# An antibody Fv against a Pseudomonas DUF6508 protein

The starting design was an antibody Fv that sat across helices and loops of a DUF6508 domain-containing protein from Pseudomonas, with the heavy chain (HC) making most contacts and the light chain (LC) flanking it. All complexes here were modeled, and the binding outcomes drawn from them are predictions, not measurements.

Target: MGFLKRVKGLFAKPEVAAQAWPGPAEIDELLAYLPLLYPGGGAIRTSEVHGDNPWPVYVPVVTDFFAVLARDCWQDLGYSIEAGHVVRDDPARLDHADLAQLRSQLTYCCRGERFCDGHWRAMIEQGHVLRILQRLEQLR

Starting design: VH: QVQLVQSGAEVKKPGSSVKVSCKASGYIFFKFDISWVRQAPGQGLEWIGGIDTLEGDTNYNAKFQGRVTITVDKSTTTAYMELSSLRSEDTAVYFCARGRFHGGHYLMDVWGQGTTVTVSS VL: DIQMTQSPSSLSASVGDRVTITCKASQSISSYLAWYQQKPGKAPKFLIYAASTRFSGVPDRFSGSGSGTDFTLTISSLQPEDFATYFCQQTFDLPFTFGQGTKLEIK

The predicted pose of the binder on its target:
């Protein structure tokens, strides 16, 4: 049993009778980050490397964005890290994604930093967050 | 600054339960797990269990399975550990600690000040 | 469960001494080993992870070595603030387990 399975595979998933879902206000709140993260269409600088700290120090707009995603309405308790990788590696799959699929991908973006330093930076700077938010804007 | 601040000392009778709180501040709460570790007087450290603060998934040391419940409240960035059916051998200082992976290694880098729980008849 | 055994259980030393504390795992844990310092009435302080990597802010006089089952914490020149109890911890498998501690006392 590897250490990654110790964290993910050994934990019992909670039984959830009903999950909160984002409504129009929550969607608008999240979409307000699109111009803040991508002024002029390109990603902002997301983090600073700090010599005394073994992980990146993110700028406030990035931490605020992921704090919004940490709310229950955006967290997909049934998400699959493997499915997240598939969409990350083939972003055209987002072109026809529904809200449930976008919510799963946002959960993937949010959770990865717990296991890989710089995951948030990669998701923003490589355009995965951009593409998710643009699709979410189309659905609104 | 990064801080974990725990609730105050407790004196309990055998058979009762205790719930200890751990308030986190100064860091992104959902980026780290919270673990609970105890230390009986003059003894070593014993890992009780931990919780994924984002999804709420838990893992417990089998020694405590069935008697311990670890929870979080994301809105107050507070973790809780409740231990039931207390016995005298549960007398210990109970610590919370945050934990995460870095470079493939699990780090428990910041600890709370500890909460003394005394179980006496 | 993986058992972690420290030796010695206690030792006396003087300021300026070189001190070595050992930690043995009941099975191979590769390099998934951390070291902690604990002073009376205080929480453990994180020192070393990955067997040999000093955490931010830990003085250079602390060094760790080993892999597999046998690990060593060395303090190259003891300072007055180093008198404490030291614990190793394996993070290879759940439950995480600690050594019983080594108490380092002033001579």
């Amino acid at each position: 049993m590897g250490f990654l399975k110790r964290v993910k595979g050994l934990f019992a998933k909670p039984e959830v009778a009903a999950q909160a879902w984002p409504g129009p206000a929550e969607i608008d709140e999240l979409l307000a980050y699109l111009p803040l993260l991508y002024p002029g269409g390109g990603a902002i600088r997301t983090s600073e490397v700090h010599g005394d700290n073994p992980w990146p120090v993110y700028v406030p707009v990035v931490t605020d964005f992921f704090a919004v995603l940490a709310r229950d309405c955006w967290q997909d308790l049934g998400y699959s890290i493997e499915a997240g990788h598939v969409v990350r590696d083939d972003p055209a799959r987002l072109d026809h994604a529904d809200l449930a699929q976008l919510r799963s991908q946002l959960t993937y973006c949010c959770r990865g930093e717990r296991f890989c330093d710089g995951h948030w930076r990669a998701m923003i700077e490589q355009g995965h967050v951009l593409r998710i938010l643009q699709r979410l804007e189309q659905l609104r | 600054q990064v801080q974990l601040v725990q609730s105050g000392a407790e004196v309990k009778k055998p058979g009762s339960s205790v719930k200890v709180s751990c308030k986190a501040s100064g860091y992104i709460f959902f980026k780290f797990d919270i673990s609970w570790v105890r230390q009986a007087p003059g003894q070593g450290l014993e890992w009780i269990g931990g919780i994924d603060t984002l999804e709420g998934d838990t893992n417990y040391n089998a020694k405590f399975q069935g008697r311990v419940t670890i929870t979080v409240d994301k809105s107050t960035t507070t973790a809780y550990m409740e231990l039931s059916s207390l016995r005298s051998e549960d007398t210990a200082v109970y610590f919370c600690a945050r934990g995460r992976f870095h470079g493939g290694h699990y780090l428990m880098d910041v600890w709370g000040q500890g909460t003394t729980v005394t179980v006496s008849s | 469960d993986i058992q972690m055994t420290q030796s010695p259980s206690s030792l006396s030393a003087s300021v300026g001494d070189r001190v070595t504390i050992t930690c043995k795992a009941s099975q191979s844990i590769s390099s998934y080993l951390a070291w902690y310092q604990q002073k009376p009435g205080k929480a453990p302080k994180f020192l070393i992870y990955a067997a040999s990597t000093r955490f931010s802010g830990v003085p250079d006089r602390f060094s760790g070595s080993g892999s597999g089952t046998d690990f060593t914490l060395t303090i190259s020149s003891l300072q007055p603030e180093d008198f404490a109890t030291y614990f190793c911890q394996q993070t290879f498998d759940l439950p995480f387990t600690f050594g019983q501690g080594t108490k380092l006392e002033i001579k």

Numbering is sequential along each chain. Binder residues carry HC or LC, and unprefixed residues belong to the target.

HC Phe30 lay against a hydrophobic patch formed by Phe66, Ala67, Ala70 and Trp120. HC Asp33, HC Asp52 and HC Glu55 faced a basic cluster of Lys13, Arg111 and Arg114. CDR-H3 reached Trp55 and Asp117, while CDR-L3 met the target's N-terminal helix.

## The light-chain edge, CDR-H1 and CDR-H2

LC S56R replaced a serine that rested on Asp52 and hydrogen-bonded to its backbone. Computed binding was essentially unchanged, so the starting design remained the reference, the best design so far. The arginine only grazed Asp52, Pro54 and Trp55, suggesting that the serine's hydrogen bond contributed little.

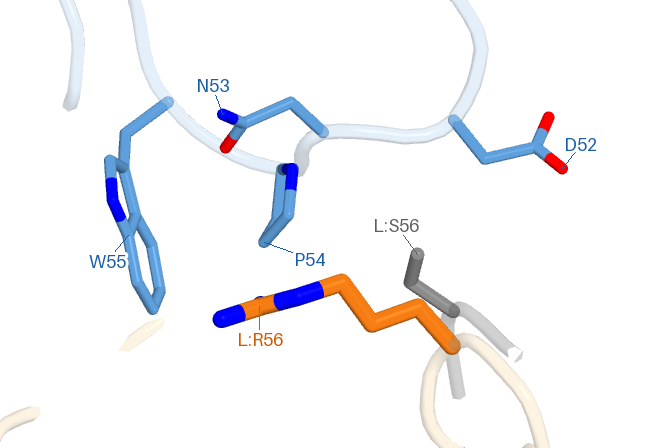
LC S56R beside Asp52, Pro54 and Trp55, with the old side chain gray, the new one orange and target residues blue. Each close-up shows one of several predicted models, with close polar atoms joined by dashes; the text counts only contacts that most of the models share.

HC D33S/T53S changed an aspartate salt-bridged to Arg114 and a threonine that just brushed it. The mutant was predicted to bind more weakly. It could not be placed reliably on the target, but loss of the charge pair seemed the likelier cause.

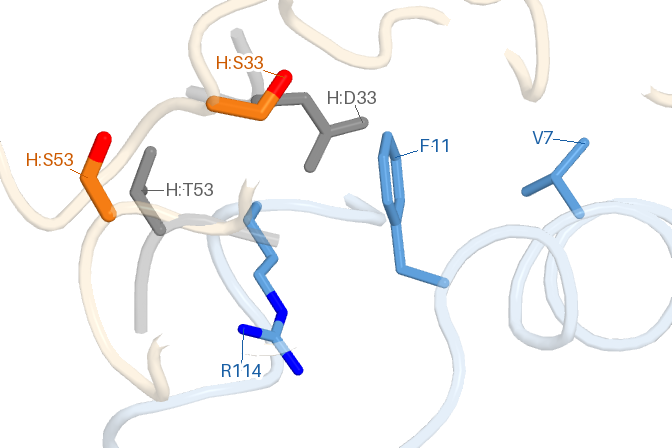
HC D33S/T53S with Val7, Phe11 and Arg114.

HC F30Q/N59I altered the phenylalanine on the hydrophobic patch and an asparagine lying against Phe11. Computed binding went down sharply, and no trustworthy arrangement of the complex emerged. A polar amide probably suited the patch poorly, although this mutant could not separate the two changes.

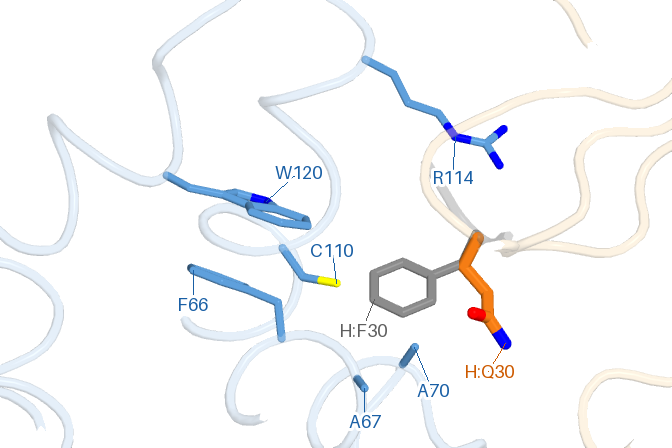
HC F30Q with Phe66, Ala67, Ala70 and Trp120.

HC L54R/LC F55I replaced a leucine nestled against Ala70, Gln75 and Arg111, and a phenylalanine touching Pro54. The pair was predicted to impair binding. The model was too uncertain to read contacts from, though a long, positive side chain beside Arg111 could have brought both crowding and repulsion.

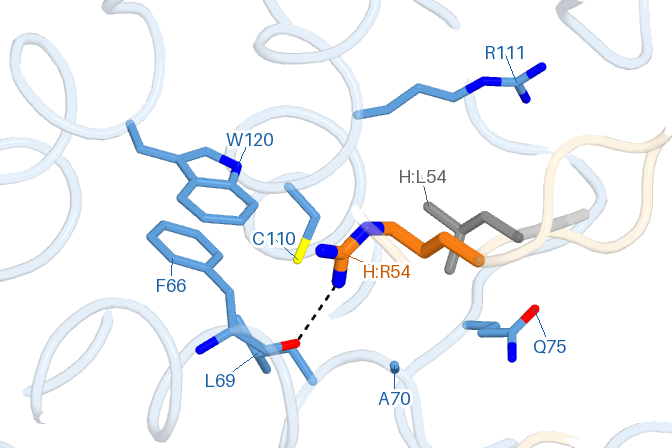
HC L54R among Ala70, Gln75, Cys110 and Arg111.

## Around Trp55 and the hydrophobic patch

HC R100K exchanged an arginine that leaned on Trp55, hydrogen-bonded to the Glu113 backbone and formed a salt bridge with Asp117. This mutant was predicted to bind more tightly and became the reference. Lysine kept all those interactions. Elsewhere, HC His102 shifted its packing from Trp55 to Asp117, LC Phe55 reached Trp55, and HC Phe30 lost a backbone hydrogen bond to Arg114. The smaller charged group may have fitted more easily, but the contacts offered no clear explanation.

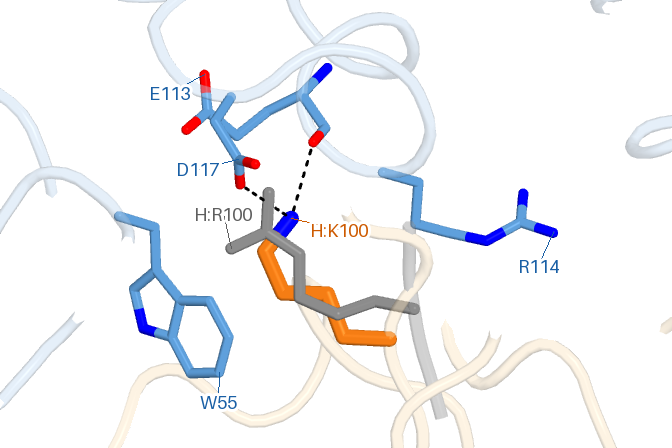
HC R100K with Trp55, Glu113 and Asp117.

HC F32Y added a hydroxyl to another side chain resting on Trp55. Computed binding held steady, and the change was not kept. The tyrosine hydrogen-bonded to Trp55 in place of packing against it, while HC Lys100 lost its bond to the Glu113 backbone, so gains and losses may have cancelled.

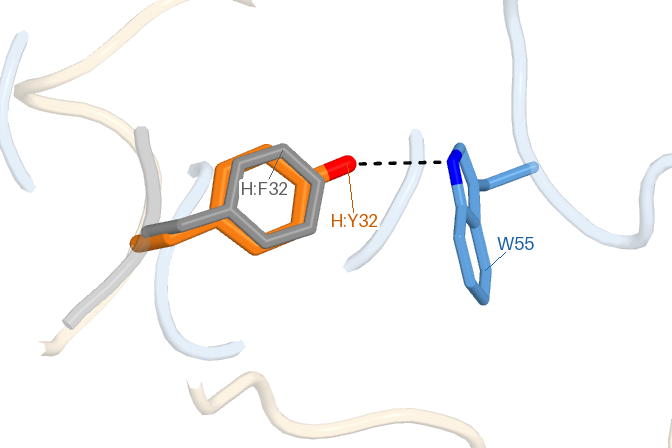
HC F32Y next to Trp55.

HC F30I put a smaller, branched side chain in place of the ring spanning Phe66, Ala67, Ala70 and Trp120. It was predicted to destabilize the complex. Isoleucine reached only Ala70, which suggested that hydrophobicity was insufficient here without the breadth of the ring.

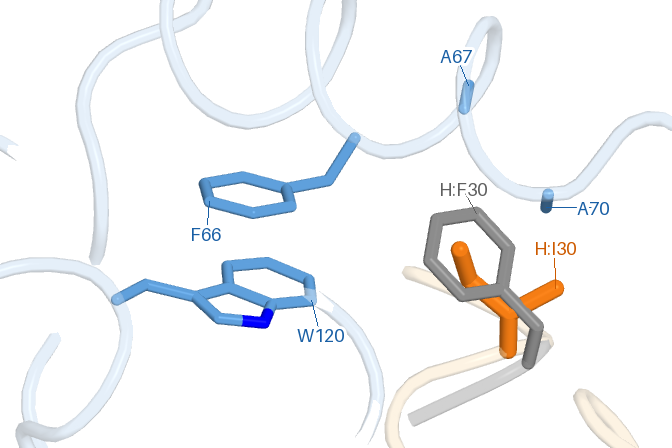
HC F30I with Phe66, Ala67, Ala70 and Trp120.

HC F30I/D52K/K100Q combined that change with replacements of the aspartate paired with Arg114 and the lysine paired with Asp117. The mutant was predicted to bind far more weakly, with no dependable geometry. Beyond shrinking the ring, it presumably broke both salt bridges and set a positive charge against Arg114.

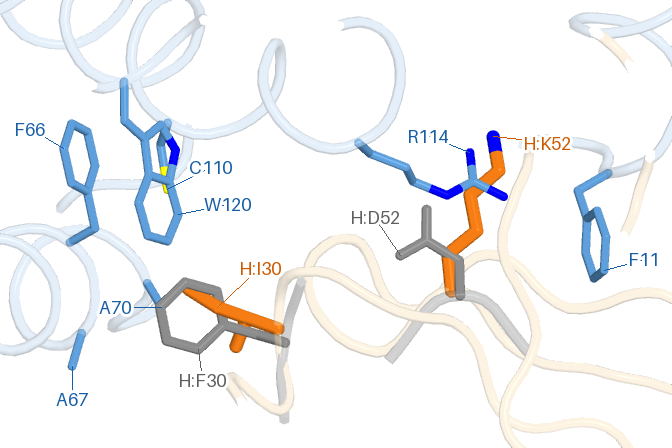
HC F30I/D52K with Phe66, Ala70, Arg114 and Trp120.

## CDR-H2 and the basic cluster

HC D52E/D57G lengthened the aspartate bridging to Arg114 and removed a side chain that lay against Lys13. Computed binding went up, and both changes entered the reference. HC Glu52 packed against Phe11 and Arg114 without the former salt bridge, HC Gly57 merely skimmed the loop from Phe11 to Pro14, and HC Phe101 gained contact with Arg114. Longer reach at one position and less bulk at the other may have helped the loops settle together.

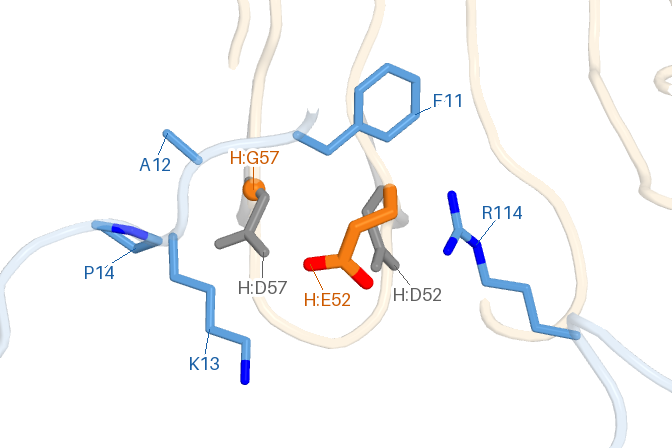
HC D52E/D57G with Phe11, Lys13, Pro14 and Arg114.

HC E55Q/HC Y106F/LC F55L changed a glutamate salt-bridged to Lys13 and Arg111, a tyrosine scarcely reaching Phe11, and a phenylalanine on Trp55. The combination was predicted to improve binding and was carried forward. HC Gln55 traded the salt bridges for hydrogen bonds to Gln75 and the Asp76 backbone, still lying along Leu77 and Arg111. Neither of the other new residues held a persistent target contact. The hydrogen bonds may have compensated for the lost charge, but no single change could be credited.

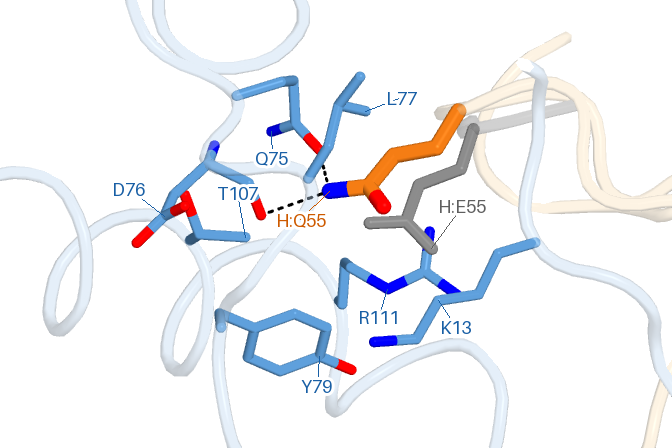
HC E55Q with Lys13, Gln75, Asp76, Leu77 and Arg111.

HC L54N/G57A/F101S replaced the leucine contacting Ala70, Gln75, Cys110 and Arg111, the glycine near Phe11, and a phenylalanine set against Phe3, Arg114 and Phe115. Computed binding went down steeply. HC Asn54 retained only Gln75 and HC Ser101 hardly reached the target, although HC Ala57 picked up Phe11. Removing two large hydrophobic side chains probably cost much more than a methyl group could return.

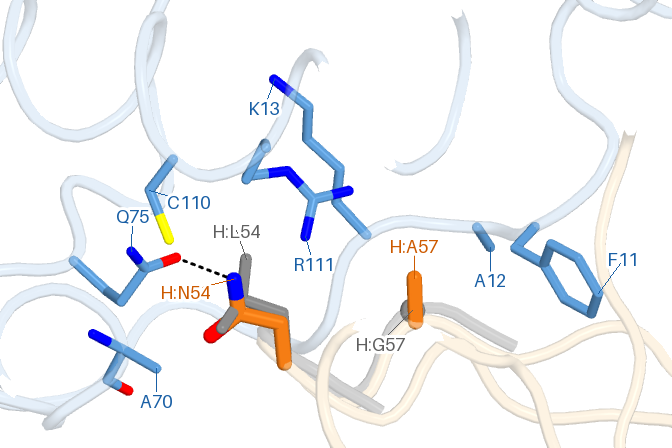
HC L54N/G57A with Phe11, Ala70, Gln75 and Arg111.

HC Q55Y/HC G103N/LC T91N altered the glutamine bonded to Gln75 and Asp76, a glycine grazing Asp117, and a threonine whose backbone bonded to Arg6. The mutant was predicted to bind more weakly. Yet the tyrosine spread widely, adding Pro14, Tyr79 and Thr107 among its contacts, and LC Asn91 kept the backbone bond. HC Asn103 found no lasting partner, and HC Phe101 lost Phe3. Replacing the glycine may have strained CDR-H3, though the contacts did not settle the cause.

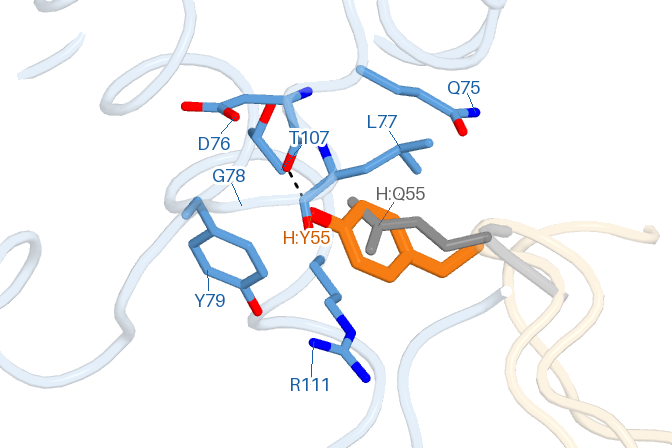
HC Q55Y with Gln75, Asp76, Leu77, Tyr79 and Thr107.

HC I28S/Q55E changed an isoleucine lying on Thr63 and Trp120, and returned the glutamine beside Gln75 and Asp76 to glutamate. This pair was predicted to stabilize the complex and became the reference. HC Ser28 kept both neighbors and added a hydrogen bond to Thr63, while HC Glu55 recovered its bridges to Lys13 and Arg111. HC Lys31 gained Trp55, Tyr58 and Trp120 as HC Phe30 let go of Phe66 and Trp120. The gain could have come from a reseated CDR-H1, the restored charge, or both.

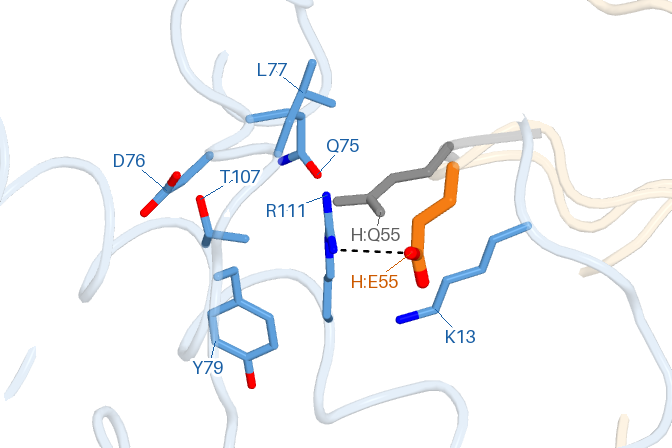
HC Q55E with Lys13, Gln75, Asp76 and Arg111.

## CDR-H3 and the target's N-terminal helix

HC K100Y/LC T91D replaced the lysine touching Trp55 and bridging to Asp117, along with a threonine now only brushing Arg6. It was predicted to impair binding severely. The tyrosine lay against Pro54 and Trp55 but could not form the salt bridge, and LC Asp91 made a backbone hydrogen bond to Arg6. HC Lys31 took up Asp117 while losing Pro56 and Tyr58. Removing the positive charge plausibly drew that lysine from its own site, although the light-chain change may also have contributed.

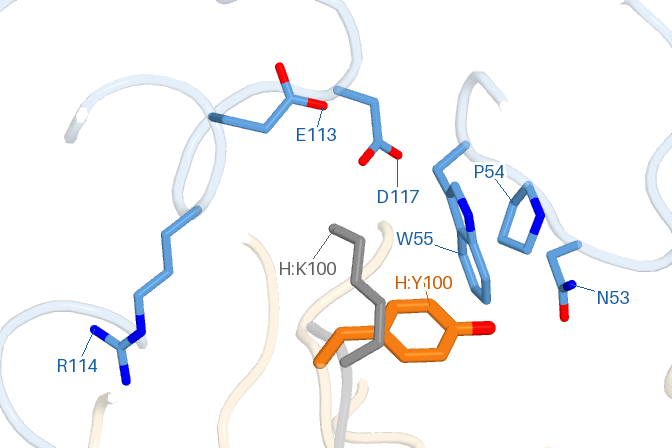
HC K100Y with Pro54, Trp55, Glu113 and Asp117.

HC N59I/LC T91S changed the asparagine that touched Phe11 and bonded to the Leu10 backbone, plus the same threonine near Arg6. Computed binding stayed about level, and the reference stood. Isoleucine packed against Leu10 and Phe11, perhaps offsetting the lost hydrogen bond, while serine only grazed Phe3. This tolerance pointed to HC F30Q as the main liability in the earlier HC F30Q/N59I mutant, albeit in a different background.

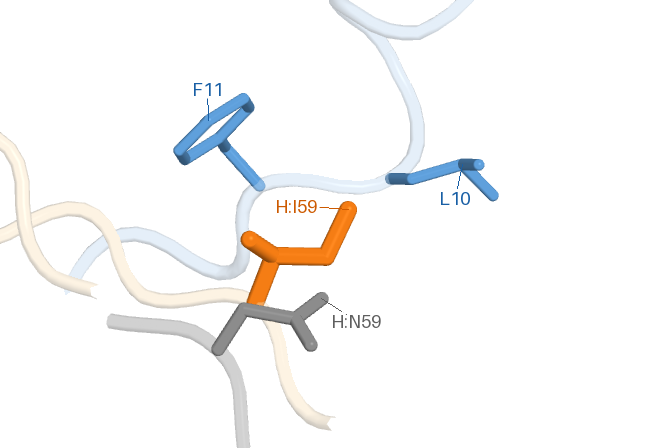
HC N59I beside Leu10 and Phe11.

## The whole interface

The best design overall carried HC I28S/D52E/D57G/R100K/Y106F and LC F55L. It was predicted to bind far more tightly than the starting design, with a confidently modeled interface.

Final design: VH: QVQLVQSGAEVKKPGSSVKVSCKASGYSFFKFDISWVRQAPGQGLEWIGGIETLEGGTNYNAKFQGRVTITVDKSTTTAYMELSSLRSEDTAVYFCARGKFHGGHFLMDVWGQGTTVTVSS VL: DIQMTQSPSSLSASVGDRVTITCKASQSISSYLAWYQQKPGKAPKFLIYAASTRLSGVPDRFSGSGSGTDFTLTISSLQPEDFATYFCQQTFDLPFTFGQGTKLEIK

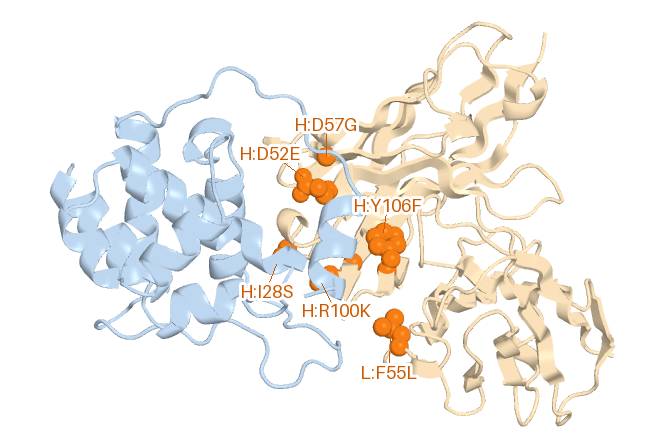
The final complex, with the target pale blue, the binder pale orange and side chains that differ from the start as orange spheres.

The predictions favored hydrophobic anchors surrounded by complementary charges. Single changes gave the clearest evidence: phenylalanine over isoleucine at HC 30, against Ala67 and Ala70, and lysine over arginine at HC 100, beside Trp55 and Asp117. Combined changes also supported leucine at HC 54, phenylalanine at HC 101, and acidic side chains at HC 33 and HC 52 facing Arg114.

Serine at HC 28 and glycine at HC 57 belonged to favored combinations, as did both glutamate and glutamine at HC 55. HC 32, HC 59 and LC 56 tolerated the alternatives tried. The models argued against shrinking the anchors or making them polar, placing positive charges near Arg111 and Arg114, and removing the charge at HC 100, even in exchange for an aromatic ring.